Q: What surface of the target does this binder cover?

A: It covers a helical patch on a metazoan translationally-controlled tumor protein homolog, where lysines and glutamines lie among nonpolar side chains. The binder is a nanobody. All structures and outcomes here come from computation, not from measurement.

Q: I have both chains, each numbered sequentially rather than by an antibody scheme.

The target is: MKIYKDLLTGDEMFTDSYPMKLVDDCIYEVTGKHVTRKVGDIVLAGANPSAEEADEGTEDAAESGVDIVLNQRLSEIGFLQDKKQFQGWLKDYMKLLSKKLEEQSPDKVADFKKRIQPAVVKLMQRHGDFQFFTGESMNAAEGMVAMCEYRNIGGVDTPIMSFFKDGLIEEKV

The starting binder is: QLQLVESGGGLVQAGGSMRLSCAASRNVFLYGMGWHRQAPGKQRELVAKIFFELTDYADSVKGRFTISRDNTKNTVYLQMNSLKVEDTAVYYCAAEDILSGRTYWGQGTQVTVSS

Each round is compared with the baseline, the best design so far. Tell me plainly whether L54K is predicted to help or harm binding, given that the binder's Leu54, in CDR2, makes a backbone hydrogen bond to target Gln87.

A: It harms predicted binding badly, and the binder can no longer be placed reliably. The added positive charge may be unwelcome near the target's Lys83 and Lys84.

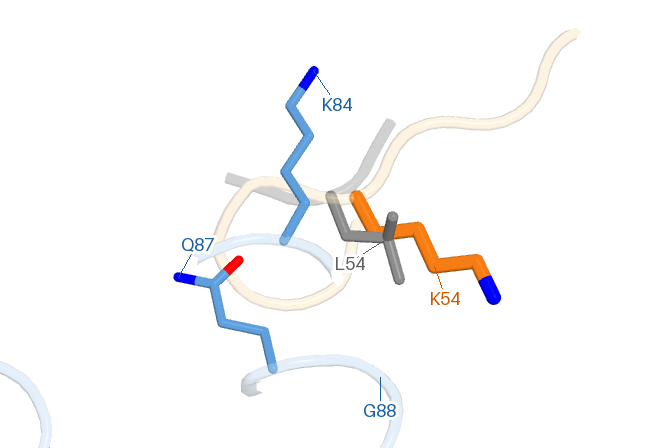
L54K is shown with the old side chain in gray, the new one in orange, and target Lys84, Gln87 and Gly88 in blue. Throughout, dashed lines are the polar contacts of just the one model drawn; the text goes by what most predictions agree on, which may be fewer bonds.

Q: In CDR3, Ile98 rests against target Lys91, Met94 and Lys95. What outcome would you anticipate from I98D?

A: A predicted decline, with no dependable pose. Despite the nearby lysines, aspartate may be a poor partner for methionine and the nonpolar stems of those lysines.

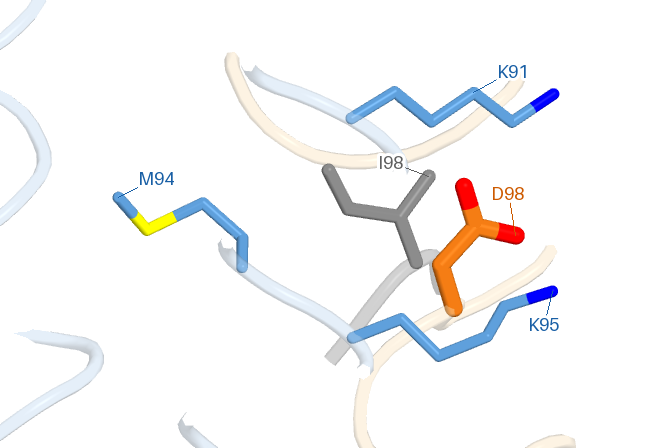
I98D is shown with target Lys91, Met94 and Lys95.

Q: Glu53 in CDR2 lies against target Lys83, forms a salt bridge with it, and makes a backbone hydrogen bond to target Gln87. What does E53G do to predicted affinity?

A: It lowers it sharply, and no clear binding arrangement emerges. Glycine removes the negative charge, so losing the salt bridge is a likely cause.

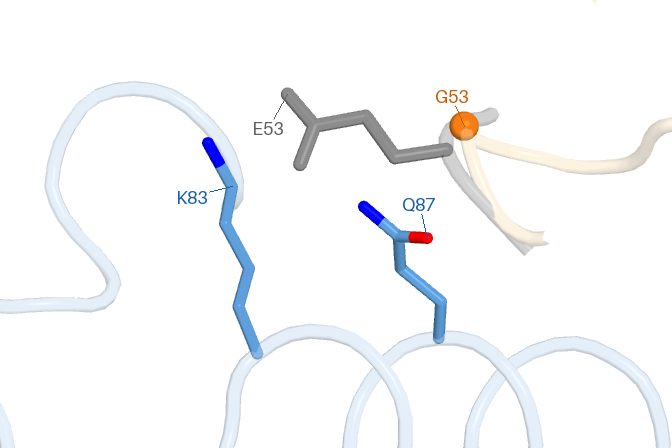
E53G is laid onto the earlier design's pose, beside target Lys83 and Gln87.

Q: Its CDR2 neighbor Phe52 touches target Gln87 and Met124. If F52S were made, would binding suffer?

A: Yes, predicted binding suffers greatly, and the pose is uncertain. A small polar serine probably cannot cover the methionine as the ring does.

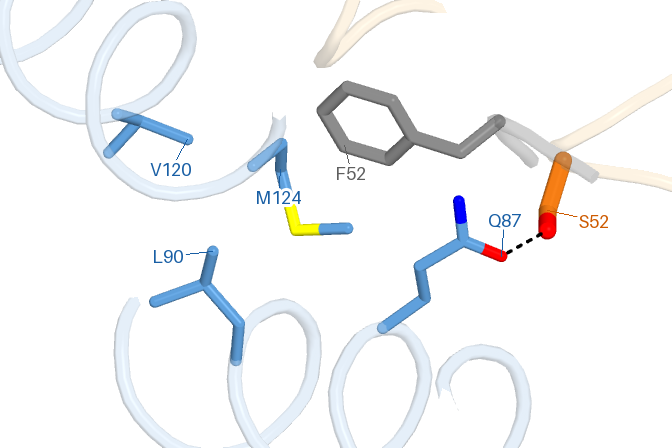
F52S is shown with target Gln87, Leu90, Val120 and Met124.

Q: Does F52G, which also takes that ring away from target Gln87 and Met124, help or harm?

A: It harms predicted binding, though less than serine does. With no trustworthy pose, that difference goes unexplained, but both results suggest a need for nonpolar bulk here.

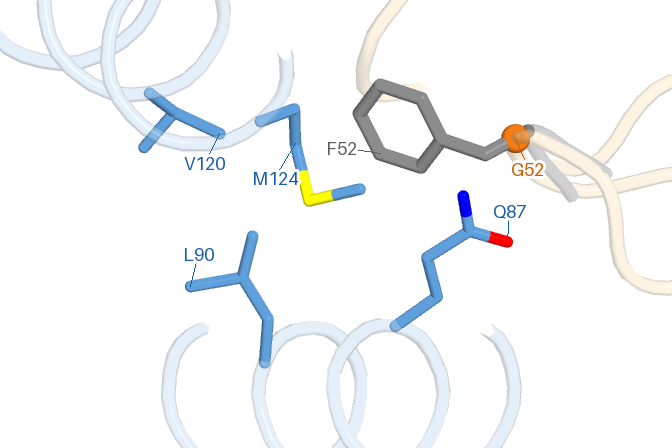
F52G is shown with target Gln87, Leu90, Val120 and Met124.

Q: Leu99 in CDR3 nestles against target Met94, Ser98 and Lys113, with a backbone hydrogen bond to that serine. What would you expect from L99Y?

A: Weaker computed binding. The binder finds no convincing placement, perhaps because tyrosine's long, rigid ring does not fit where leucine does.

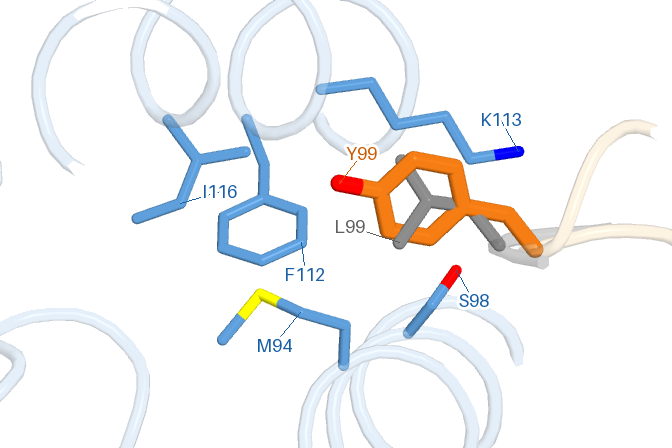
L99Y is shown with target Met94, Ser98, Phe112, Lys113 and Ile116.

Q: How does affinity respond when I98W replaces the binder's isoleucine beside target Lys91, Met94 and Lys95?

A: It is predicted to fall. The new contacts cannot be read with confidence, but tryptophan may be too bulky to lie against this helix.

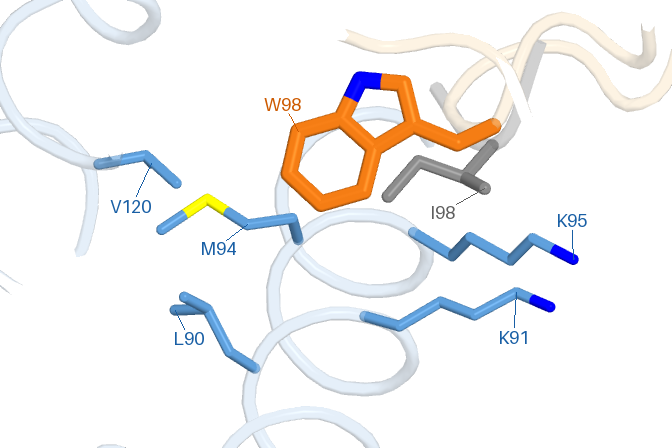
I98W is shown with target Leu90, Lys91, Met94, Lys95 and Val120.

Q: Would binding suffer if I98G removed the side chain that makes those same contacts?

A: No, predicted binding holds about steady. However, the binder adopts a different pose, where its Gly98 only grazes target Gln117 and Pro118, so this does not show that isoleucine is dispensable in the original pose. The starting design remains the baseline.

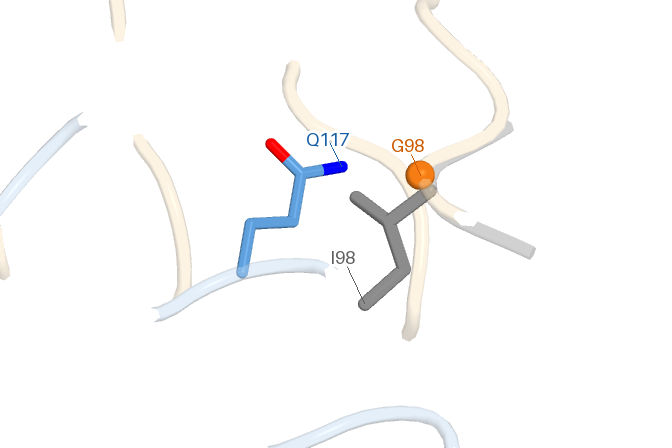
I98G is shown near target Gln117, with the old binder laid onto the new pose.

Q: Phe29 in CDR1 leans on target Val121. Is F29I a help or a harm?

A: A help, according to the prediction. The binder's Ile29 keeps that contact and also reaches target Gln117, suggesting that a compact, branched side chain fits this surface better. F29I joins the baseline.

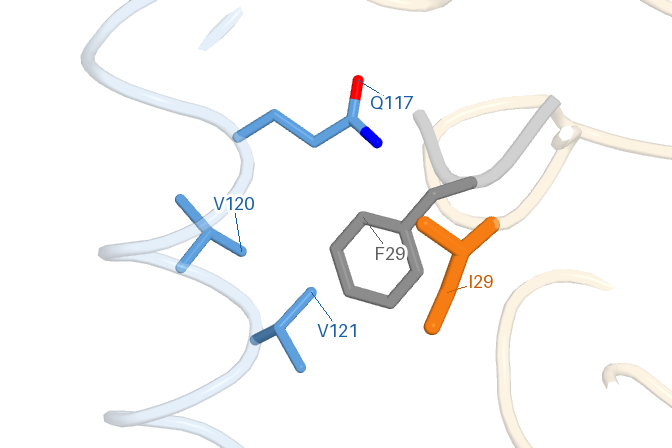
F29I is shown with target Gln117, Val120 and Val121.

Q: What would you anticipate from F52M, at the binder's contact with target Gln87 and Met124?

A: A predicted improvement. The binder's Met52 touches the same residues, while its Phe51 loses contact with target Gln87. Methionine offers nonpolar bulk with more flexibility, but the contacts alone do not explain the gain. F52M is carried forward too.

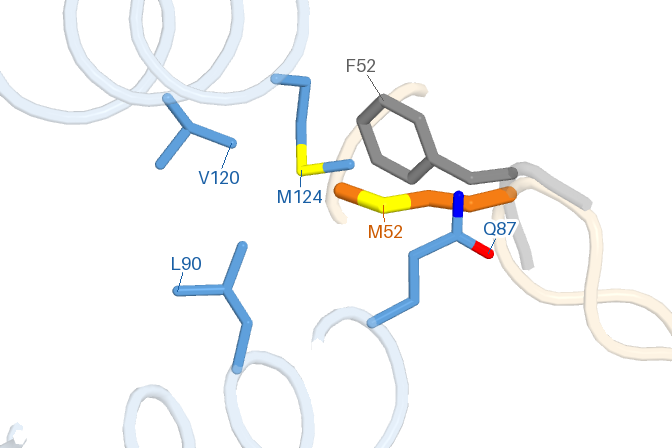
F52M is shown with target Gln87, Leu90, Val120 and Met124.

Q: In this baseline, the binder's Leu54 sits against target Lys84 and Gln87. What does L54K do to affinity now?

A: It lowers modelled affinity steeply. The new lysine makes a backbone hydrogen bond to target Gln87 and touches target Gly88, while binder Met52 picks up target Leu90. Contact with target Lys84 is gone, consistent with repulsion between like charges.

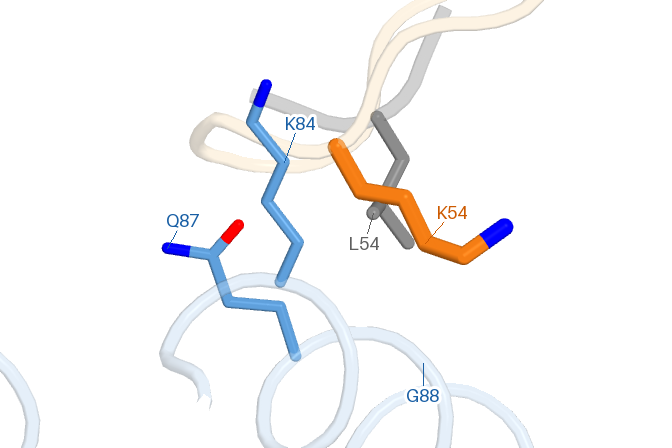
L54K is shown with target Lys84, Gln87 and Gly88.

Q: The binder's Glu53 still pairs with target Lys83, and meets target Gln87 through packing and a backbone hydrogen bond. Would binding suffer with E53H?

A: Yes, severely in the prediction, which yields no reliable pose. Histidine is mostly uncharged at neutral pH, so it presumably cannot replace the salt bridge.

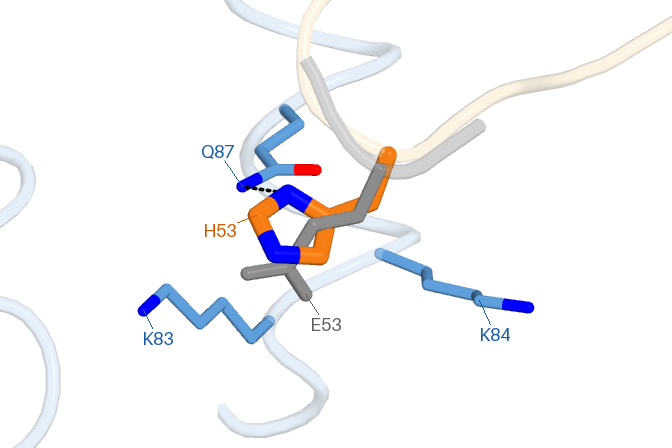
E53H is shown with target Lys83, Lys84 and Gln87.

Q: Gly32 in CDR1 has no consistent contact with the target. Plainly, does G32E help or harm?

A: It helps predicted binding. The new glutamate forms a salt bridge with target Lys91, and binder Phe51 regains its contact with target Gln87. The added charge pair is the likely benefit, and G32E enters the baseline.

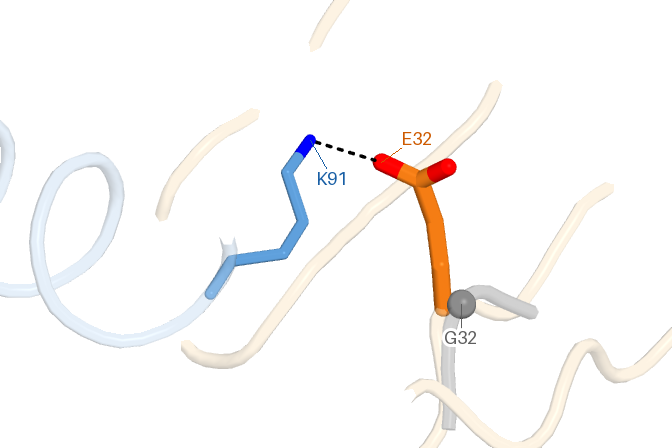
G32E is shown with target Lys91.

Q: Leu30, also in CDR1, lies against target Gln117. What outcome would you expect from L30V?

A: A decline in computed binding. Valine still touches that glutamine, but the binder's Ile29 no longer does. The shorter side chain may shift how the loop sits.

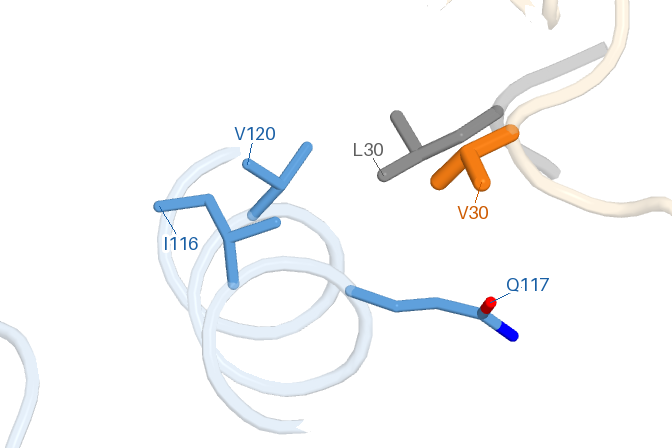
L30V is shown with target Ile116, Gln117 and Val120.

Q: What happens to affinity with L30Q, at that same contact with target Gln117?

A: It is predicted to drop a long way. The contact persists, and the binder's Glu53 and Leu99 gain packing against target Gln87 and Ile116, respectively. However, binder Asn27 loses its hydrogen bond to target Gln117. Leucine's length and nonpolar character may both help position its neighbors.

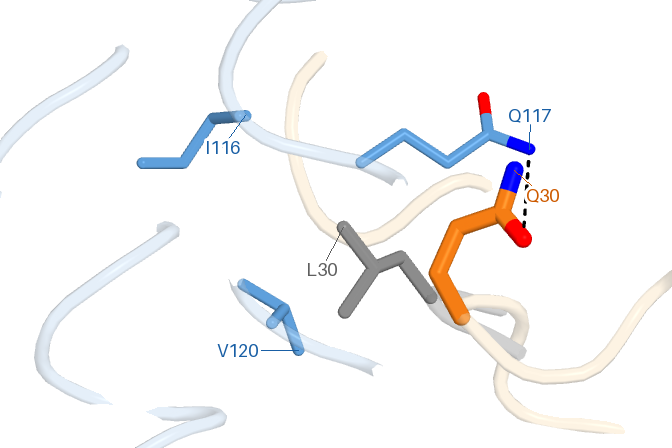
L30Q is shown with target Ile116, Gln117 and Val120.

Q: The binder's Met52 now touches target Gln87, Leu90 and Met124. Would binding suffer from the reverse mutation, M52F?

A: No, it is expected to stay about level. Phenylalanine keeps target Gln87 and Met124 but not Leu90, while binder Leu99 gains target Ile116. Methionine's earlier advantage may therefore depend on the surrounding sequence. The baseline keeps Met52.

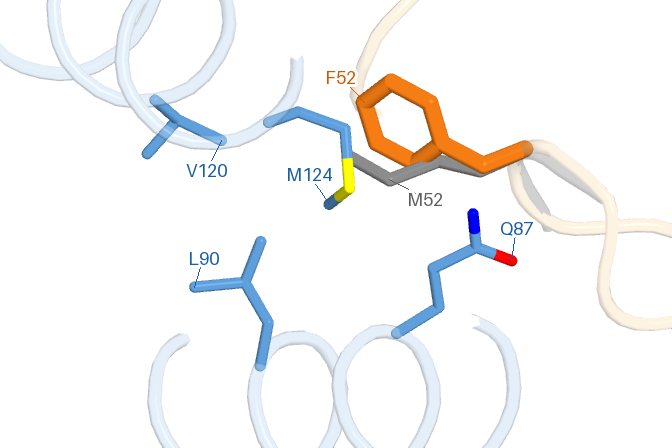
M52F is shown with target Gln87, Leu90, Val120 and Met124.

Q: Does E53Y help or harm, given the binder glutamate's packing and salt bridge with target Lys83 and its backbone hydrogen bond to target Gln87?

A: It does great harm to predicted binding. Tyrosine lies against both residues and keeps the backbone bond, but the salt bridge disappears. Binder Leu54 also loses its backbone hydrogen bond to target Gln87, and binder Glu96 its salt bridge with target Lys95. Packing apparently cannot substitute for charge here.

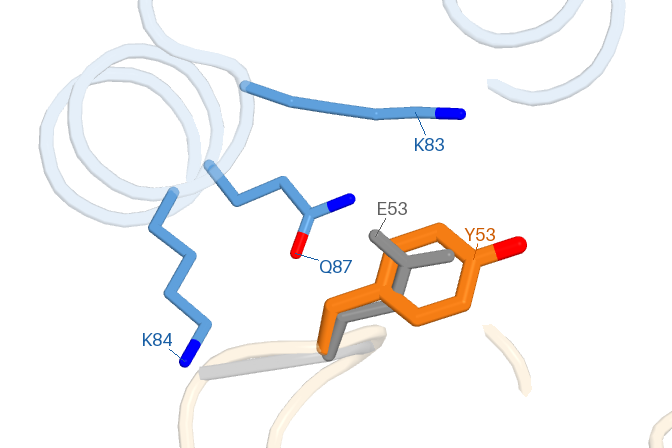
E53Y is shown with target Lys83, Lys84 and Gln87.

Q: Which design comes out best overall?

A: The one carrying F29I, G32E and F52M. It is predicted to bind far better than the starting design, with a confidently modelled interface, though whether it really binds is unknown.

Its sequence is: QLQLVESGGGLVQAGGSMRLSCAASRNVILYEMGWHRQAPGKQRELVAKIFMELTDYADSVKGRFTISRDNTKNTVYLQMNSLKVEDTAVYYCAAEDILSGRTYWGQGTQVTVSS

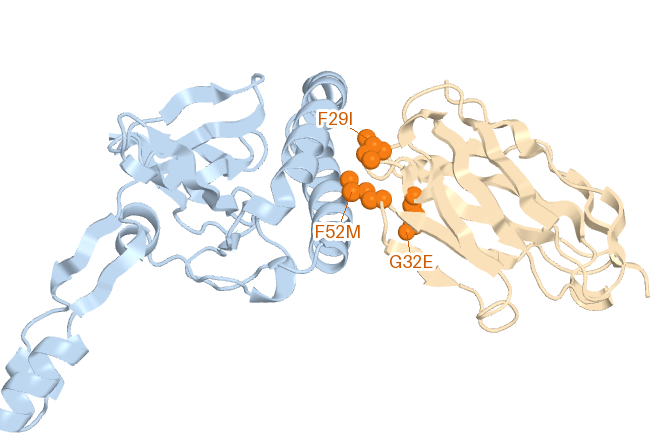
The whole final complex is shown with the target in pale blue, the binder in pale orange, and side chains that differ from the start as orange spheres.

Q: What does this target want from a binder?

A: The predictions favor acidic side chains facing its lysines. The binder's Glu53, Glu32 and Glu96 pair with target Lys83, Lys91 and Lys95, respectively, and every replacement tried for Glu53 is very costly.

They also favor nonpolar side chains of suitable size. In the binder, that means isoleucine at 29 and leucine at 30 against target Gln117, methionine or phenylalanine at 52 against target Met124, and Ile98 and Leu99 around target Met94. The binder's Asn27 and Phe51 also contact the target, but like Glu96 they are never mutated, so their importance is untested.

The predictions argue against lysine at binder position 54, serine or glycine at 52, valine or glutamine at 30, aspartate at 98, and large aromatic rings at 98 or 99. They also caution against trusting extra contacts alone, since a mutation can add packing while the design loses a salt bridge or hydrogen bond and fares much worse.